# Binding the strands and loops of a DUF4936 protein

How can a helical binder cover a surface where oily and charged side chains lie side by side? The target, a DUF4936 family protein from Oxalobacteraceae, presents strands bearing aromatic rings and a methionine, with arginine, lysine and glutamate close by. Burying nonpolar surface is generally favorable, but stripping water from a charge is costly unless a partner takes its place.

Target sequence: MDLYIYYRVATERAPQLAHTVTAMQAELSRRHQVASALKRRPEVKDGHHTWMEVYLDIPDDFTTHVAQAALKSGADTLIEGQRHAELFISESSTSGSSCA

Starting minibinder, 88 residues: GFEETADRLEREVEEFRRELEAGEKTFQEMQHTFYDILDDNFDLIDAIEDELARNGENREELERILRKAKMTRRMLMGLWIAYEKAHQ

This is the structural model for those sequences.
């Protein structure tokens, strides 16, 4: 299972958000051995960018751990609106089709 | 309204899928289109959720449209994840 999280961040808060989330992701990686990434839409829209956190091959309960880490670090105070999360199957259905 | 917007975004995701399969656009062009659709869908979902919080009379219809919008986002994300993996 892979976890994708996305939200909007005001342009002026981008450096603080990046520092906070990068530190949070490093701690989660140490504790749970989860590969992660932080991405942002290149273009600004209405003074904001859409940001995306990616976590690969997550263990059980990891979604709860990320949510708690976001609260503890204060990352949730830096975003605008809601923090959206979606789970995707890690299987490479495209890759499997290619092999067949 | 909300349903018209949801239907438009479904059509945009279907066109996005066709463009992915055609392979004629650059990664940057596909990325731009992906985020435009994602952001518009994000706005729709938030607007429906705000309306649900304010008014219970149209709950069933709003919840149906919300489910449609969330499914559209799920489809878009599935396409993008596969595309980005293949081009990274």
């Amino acid at each position: 299972m892979d976890l994708y999280i996305y939200y909007r961040v005001a342009t002026e808060r981008a450096p603080q958000l990046a520092h906070t989330v990068t530190a949070m992701q490093a701690e989660l990686s140490r504790r749970h051995q989860v590969a992660s990434a932080l991405k942002r839409r290149p273009e600004v829209k209405d003074g904001h960018h859409t940001w995306m956190e990616v976590y690969l091959d997550i263990p059980d309960d990891f979604t709860t751990h990320v949510a708690q880490a976001a609260l503890k670090s204060g990352a949730d105070t830096l975003i605008e609106g809601q923090r959206h999360a979606e789970l995707f199957i890690s299987e490479s259905s495209t890759s499997g089709s290619s092999c067949a | 309204g909300f349903e018209e917007t949801a239907d438009r975004l479904e059509r945009e995701v279907e066109e996005f899928r066709r463009e992915l399969e055609a392979g004629e656009k650059t990664f940057q062009e596909m990325q731009h289109t992906f985020y435009d659709i994602l952001d518009d869908n994000f706005d729709l979902i938030d607007a429906i959720e705000d309306e649900l919080a304010r008014n219970g009379e149209n709950r069933e219809e709003l919840e149906r449209i919300l489910r449609k919008a969330k499914m559209t986002r799920r489809m878009l994300m599935g396409l993008w994840i596969a595309y980005e993996k293949a081009h990274q």

All structures and binding outcomes here are computational predictions, and none has been measured.

At the start, binder helix 2 runs past target Arg8 and the target loop carrying Arg41, Pro42 and Lys45. Helix 3 crosses target Tyr4, Met52, Glu86 and Phe88. Each round makes replacements in the parent, the best binder so far, and they are carried forward only if predicted binding improves.

## The helices over the strand face

Round 1 changes His32 to Asn in helix 2 and Arg74 to Tyr in helix 3. Predicted affinity for the target is lower than the parent's. Binder His32 hydrogen-bonds to target Glu43, whereas Asn bonds to target Arg41. Binder Arg74 makes a salt bridge to target Glu86 and a hydrogen bond to the backbone of target Leu87; Tyr gives these up to lie against target Glu86 and Phe88. Binder Tyr35 also leaves target Pro42. Covering a carboxylate without bonding to it may be costly, but the replacements cannot be judged separately.

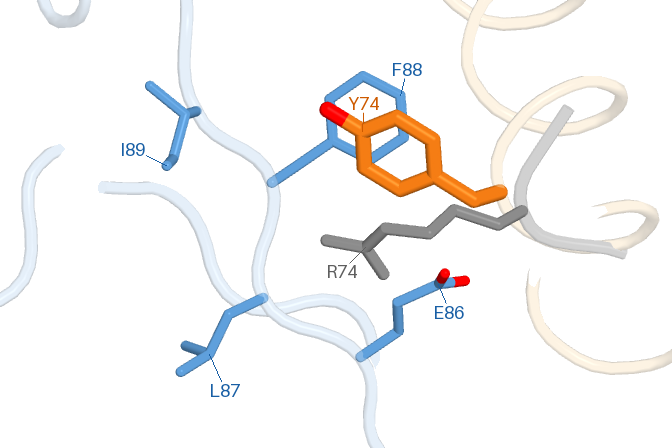
Arg74 to Tyr, with the old side chain gray, the new one orange, and target Glu86, Leu87 and Phe88 blue. Here and below, any dashes link polar atoms that lie close in one sampled model; the text goes by what most predictions agree on, which may be fewer bonds.

Round 2 introduces Met77 to Phe into the parent, producing a predicted loss in binding. On helix 3, the flexible Met fits against target Tyr4, Met52 and Phe88. The ring keeps these neighbors and adds target Tyr6 and Glu86, while binder Tyr35 loses touch with target Pro42. The contacts do not clearly explain the loss, and touching more of the target is evidently no guarantee of improvement.

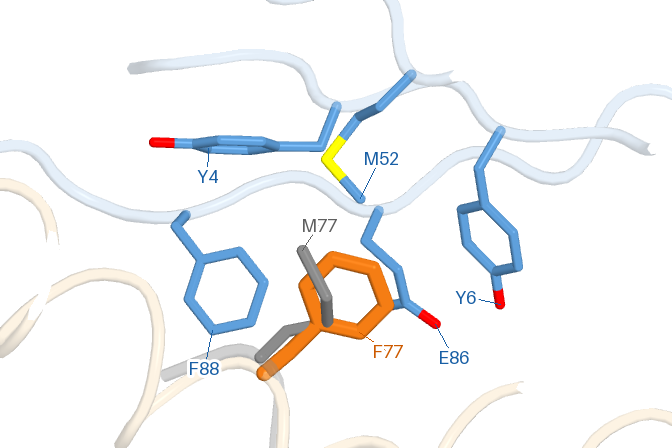
Met77 to Phe among target Tyr4, Tyr6, Met52, Glu86 and Phe88.

Round 3 pairs Phe34 to Leu with Lys70 to Asp. In the model, this looks like a far worse binder than the parent. Binder Phe34, on helix 2, rests against target Met52, and Lys70, on helix 3, only grazes target Glu86. The variant cannot be placed reliably on the target. Leu may cover the methionine less well, or Asp may repel the glutamate.

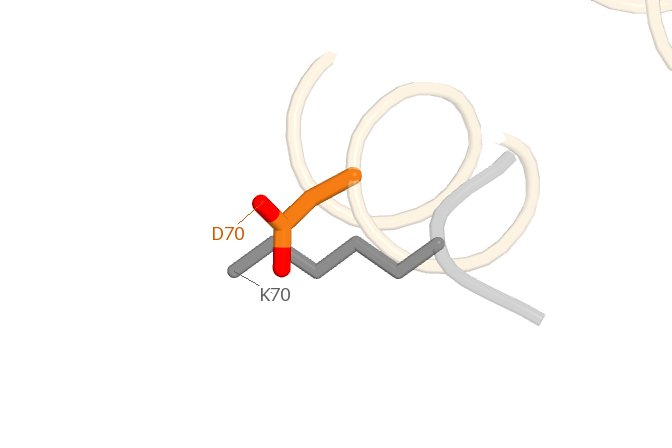
Lys70 to Asp, with no target residue near enough to draw.

## The charged loop and the edges of the site

With Asp40 to Gln installed in round 4, the binder is expected to prove inferior to the parent. This helix 2 aspartate forms a salt bridge with target Lys45, which Gln merely brushes. Since Gln is polar but neutral, the charge itself probably matters here.

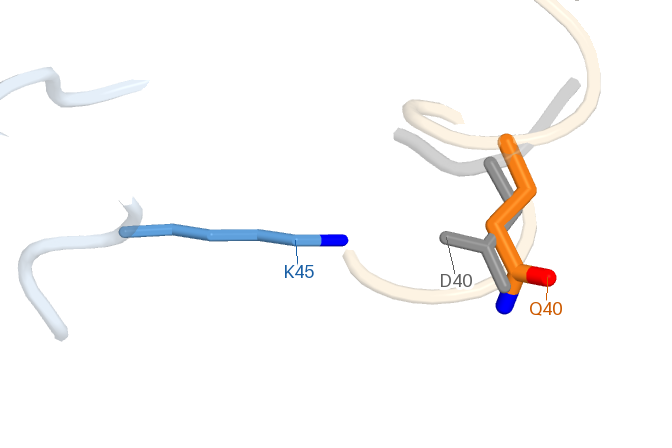
Asp40 to Gln beside target Lys45.

Round 5 changes Tyr35 to His, and the variant is predicted to perform far worse against the target than the parent. From helix 2, the tyrosine nestles against target Arg41, Pro42 and Thr50. With His, no dependable binding arrangement emerges. This single replacement suggests that a smaller, more polar ring cannot supply the packing that the loop needs.

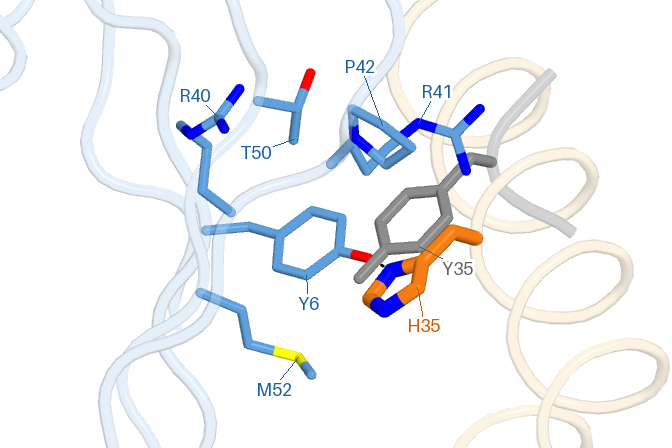
Tyr35 to His near target Arg41, Pro42, Thr50 and Met52.

Round 6 makes Gln31 to Val and Asp46 to Thr, both in helix 2. Computed affinity falls far below the parent's. Binder Gln31 leans on target Pro42, and binder Asp46 hydrogen-bonds to target His84, but the variant's placement is too uncertain to compare. Val and Thr branch at the beta carbon, which helices tend to disfavor, so the cause could be lost contacts, a less stable helix, or both.

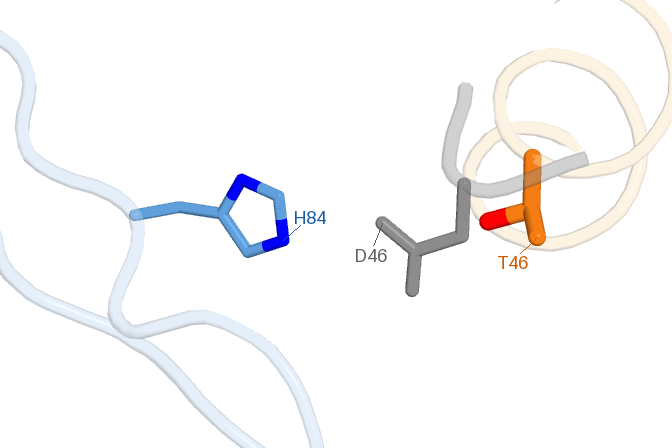
Asp46 to Thr beside target His84.

In round 7, introducing Ala82 to Ser produces no net change in predicted binding. Neither side chain makes lasting contact with the target from this helix 3 position, so the added hydroxyl presumably has little to gain or disturb. The parent keeps Ala.

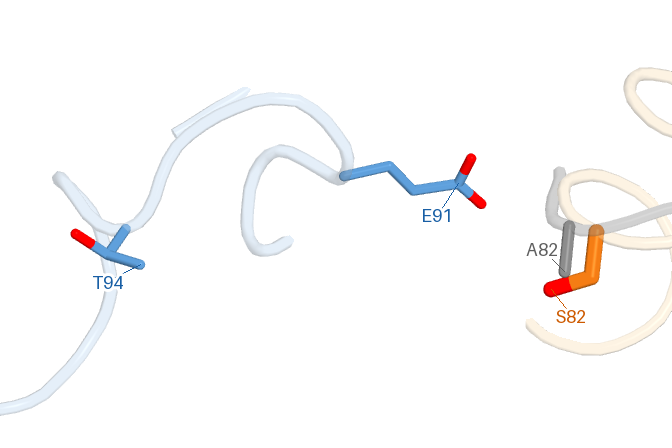
Ala82 to Ser with target Glu91 and Thr94.

Round 8 changes Asp36 to Glu in helix 2, and the modelled variant looks neither better nor worse than the parent. Either carboxylate forms a salt bridge with target Arg41. The pairing appears to tolerate an extra methylene when the charge is preserved.

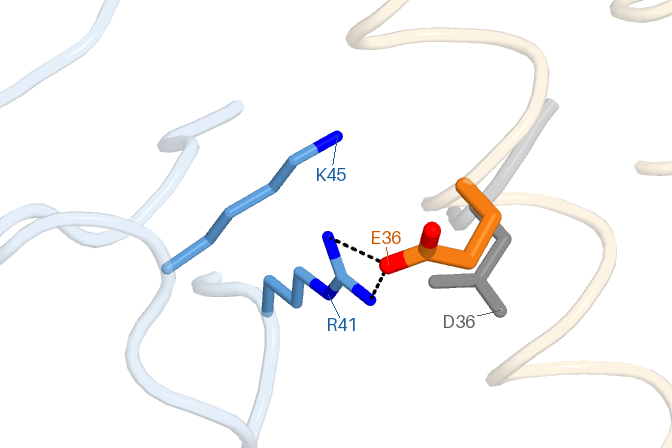
Asp36 to Glu near target Arg41 and Lys45.

With Thr33 to Ser in place for round 9, the binder is expected to be equivalent to the parent. Although its helix 2 neighbors meet the target, this position does not consistently do so with either residue. Removing a methyl group there seems to cost nothing.

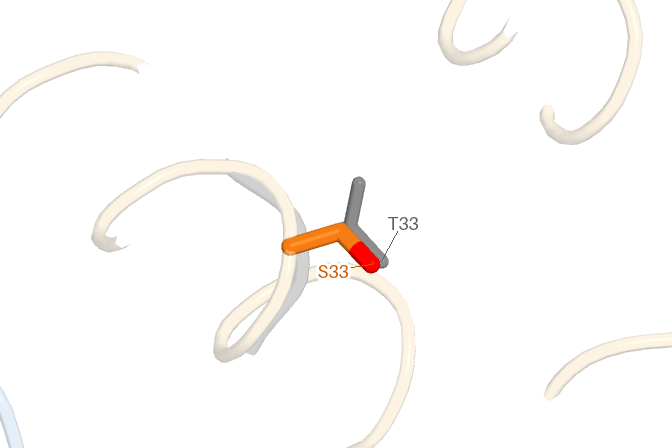
Thr33 to Ser, with no target residue within drawing range.

Round 10 combines Tyr35 to Asp with Arg73 to Asn. Against the target, the variant's predicted performance is far worse than the parent's. It removes the ring lying against target Arg41, Pro42 and Thr50, along with a helix 3 arginine that hydrogen-bonds to target His84 and pairs with target Glu86. No trustworthy complex results. Given round 5, losing the tyrosine could be enough, though the share due to Asn is unknown.

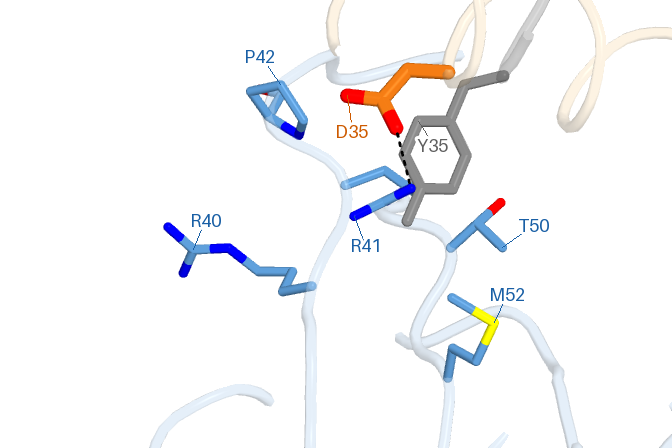
Tyr35 to Asp near target Arg41, Pro42, Thr50 and Met52.

## Around target Tyr6, His84 and Glu86

Round 11 changes Met77 to Trp, and predicted affinity is far lower than the parent's. Where Met fits against target Tyr4, Met52 and Phe88, Trp leaves the binder without a convincing position. Its rigid indole is probably too bulky for the space between helix and strands.

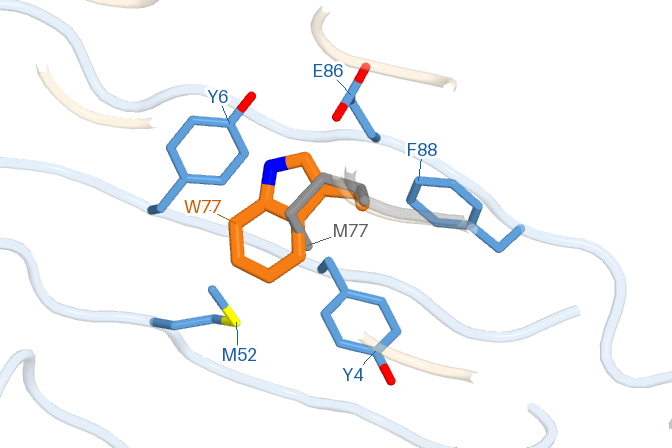
Met77 to Trp, laid onto the parent's pose, among target Tyr4, Tyr6, Met52, Glu86 and Phe88.

Round 12 introduces Arg73 to Lys and Arg74 to His, which together leave computed binding about unchanged. Lys keeps the hydrogen bond to target His84 and meets target Tyr6, but drops the salt bridge to target Glu86. His trades arginine's links to target Glu86 and Leu87 for a hydrogen bond to that glutamate and packing against target Phe88. Elsewhere, binder Lys85 gains a salt bridge to target Asp2, and binder Asp46 loses its bond to target His84. Gains and losses appear to cancel, and the parent stands.

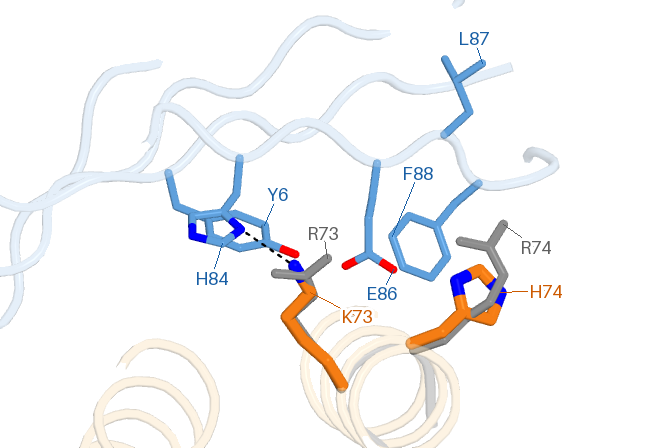
Arg73 to Lys and Arg74 to His with target Tyr6, His84, Glu86, Leu87 and Phe88.

Round 13 makes Gln31 to Glu and Ala47 to Glu in helix 2. By prediction, this looks like a worse binder than the parent. Binder position 31 loses its contact with target Pro42, and position 47 engages the target neither before nor after. Binder Arg74 gains contact with target Phe88, but binder Tyr35 and Asp46 part from target Pro42 and His84, respectively. A carboxylate may be less suited than an amide to lying against proline, though either replacement could contribute.

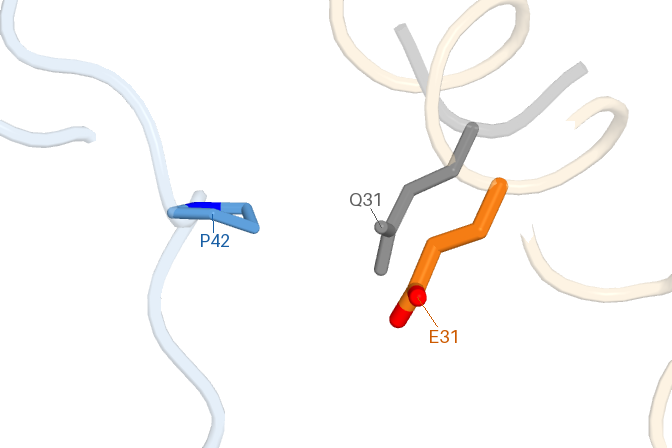
Gln31 to Glu beside target Pro42.

With Phe42 to Ala and Arg74 to His installed in round 14, the binder is expected to prove superior, and it becomes the parent. On helix 2, Phe lies against target Arg8 and His84, while Ala touches only the histidine. Binder His74 hydrogen-bonds to target Glu86, including through backbone, and sits against target Glu86 and Phe88. The gain comes despite losing binder Arg74's salt bridge, binder Tyr35's contact with target Pro42, and binder Asp39's backbone hydrogen bond with target Arg8. Smaller side chains may let the helices settle more comfortably, but neither replacement is tested alone.

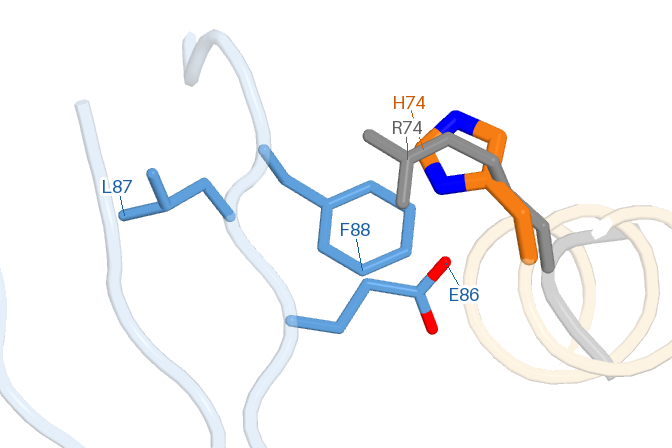
Arg74 to His near target Glu86, Leu87 and Phe88.

## The aromatic patch and its polar surroundings

Round 15 introduces Met71 to Arg and Met77 to Phe, producing a predicted gain in binding, and both are carried forward. Position 71, on helix 3, has no persistent target partner with either residue. Phe again extends methionine's reach to target Tyr6 and Glu86, just as in the unfavorable round 2. Its contacts therefore cannot explain the reversal. Binder Ala42 and His74 may accommodate the ring better, or Arg71 may help indirectly. A replacement has to be judged in the sequence that carries it.

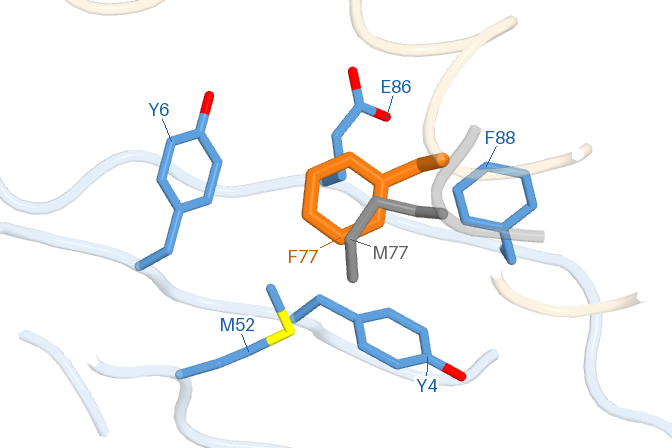
Met77 to Phe with target Tyr4, Tyr6, Met52, Glu86 and Phe88.

Round 16 combines Glu49 to His with Phe77 to Tyr, and the variant is computed to perform far worse than the parent. Binder Glu49, on helix 2, hydrogen-bonds to target Gln82, while binder Phe77 occupies the aromatic patch. The variant finds no reliable fit. Tyr may force a hydroxyl into a tight, largely nonpolar space, although replacing the glutamate could also matter.

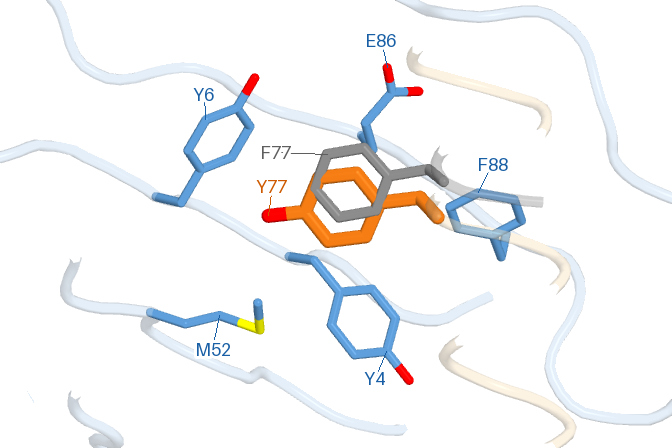
Phe77 to Tyr among target Tyr4, Tyr6, Met52, Glu86 and Phe88.

Round 17 changes Asp36 to Gly and Glu84 to Lys. Predicted affinity is far lower than the parent's. Binder Asp36 now forms salt bridges with target Arg41 and Lys45, whereas Gly scarcely reaches the arginine and may loosen the helix. On helix 3, Lys turns a salt bridge with target Lys39 into a meeting of like charges. Binder Gln31 also leaves target Pro42, and binder His32 loses a hydrogen bond to target Arg41. Poorer charge matching is a likely cause, with neither replacement isolated.

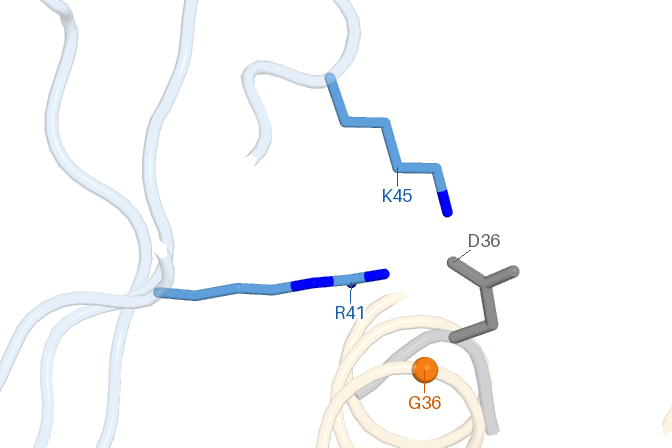
Asp36 to Gly near target Arg41 and Lys45.

In round 18, introducing Tyr35 to Gln produces a large loss in predicted binding. The parent's ring still rests against target Arg41 and Thr50, and without it the binding geometry is uncertain. Gln can hydrogen-bond but, like His and Asp, lacks tyrosine's broad face, which is probably what this position needs.

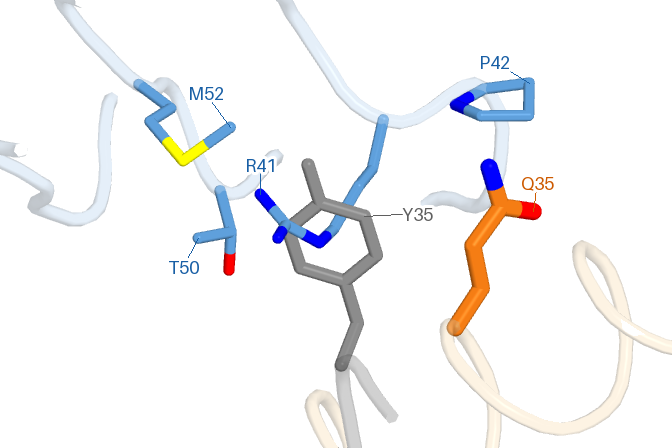
Tyr35 to Gln with target Arg41, Pro42, Thr50 and Met52.

Round 19 changes Arg73 to Ser. The modelled variant looks like a better binder than the parent, and it is kept. Arg lies against target Tyr6 and Glu86 and forms a salt bridge with the latter. Ser hydrogen-bonds to these same residues, and binder Tyr35 gains contact with target Met52. A short hydroxyl side chain may satisfy the polar groups with less crowding, outweighing the lost charge pair.

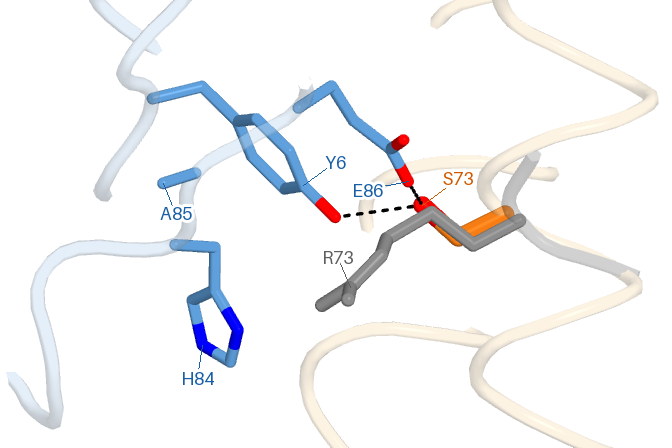
Arg73 to Ser near target Tyr6, His84 and Glu86.

## The interface as a whole

The best design carries Phe42 to Ala, Met71 to Arg, Arg73 to Ser, Arg74 to His and Met77 to Phe. It is predicted to bind far better than the start, with a confidently modelled interface.

Final sequence: GFEETADRLEREVEEFRRELEAGEKTFQEMQHTFYDILDDNADLIDAIEDELARNGENREELERILRKAKRTSHMLFGLWIAYEKAHQ

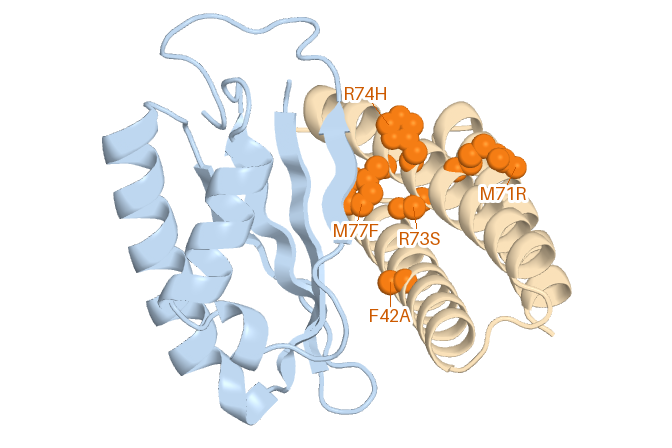
The final complex, with the target pale blue, the binder pale orange, and side chains that differ from the start as orange spheres.

On helix 2, the predictions favor Tyr35 against target Arg41, Thr50 and Met52; every variant lacking it fares far worse. They also favor acids facing the target's basic loop: Asp or Glu at binder position 36, and Asp at 40. Binder Asp39 and Asp43 extend this charge matching, though neither is tested. Binder Gln31, Phe34, Asp46, Glu49 and, on helix 3, Glu84 seem worth keeping, on the weaker evidence of paired replacements.

On helix 3, the predictions favor a small hydrogen-bonding Ser73 facing target Tyr6 and Glu86. They favor His74 beside target Glu86 and Phe88 when accompanied by binder Ala42, and Phe77 in the aromatic patch when binder Ala42, Arg71 and His74 are present. They argue against Trp and probably Tyr at binder position 77, smaller polar residues at 35, and neutralizing or reversing the charges that face the target's lysines and arginines.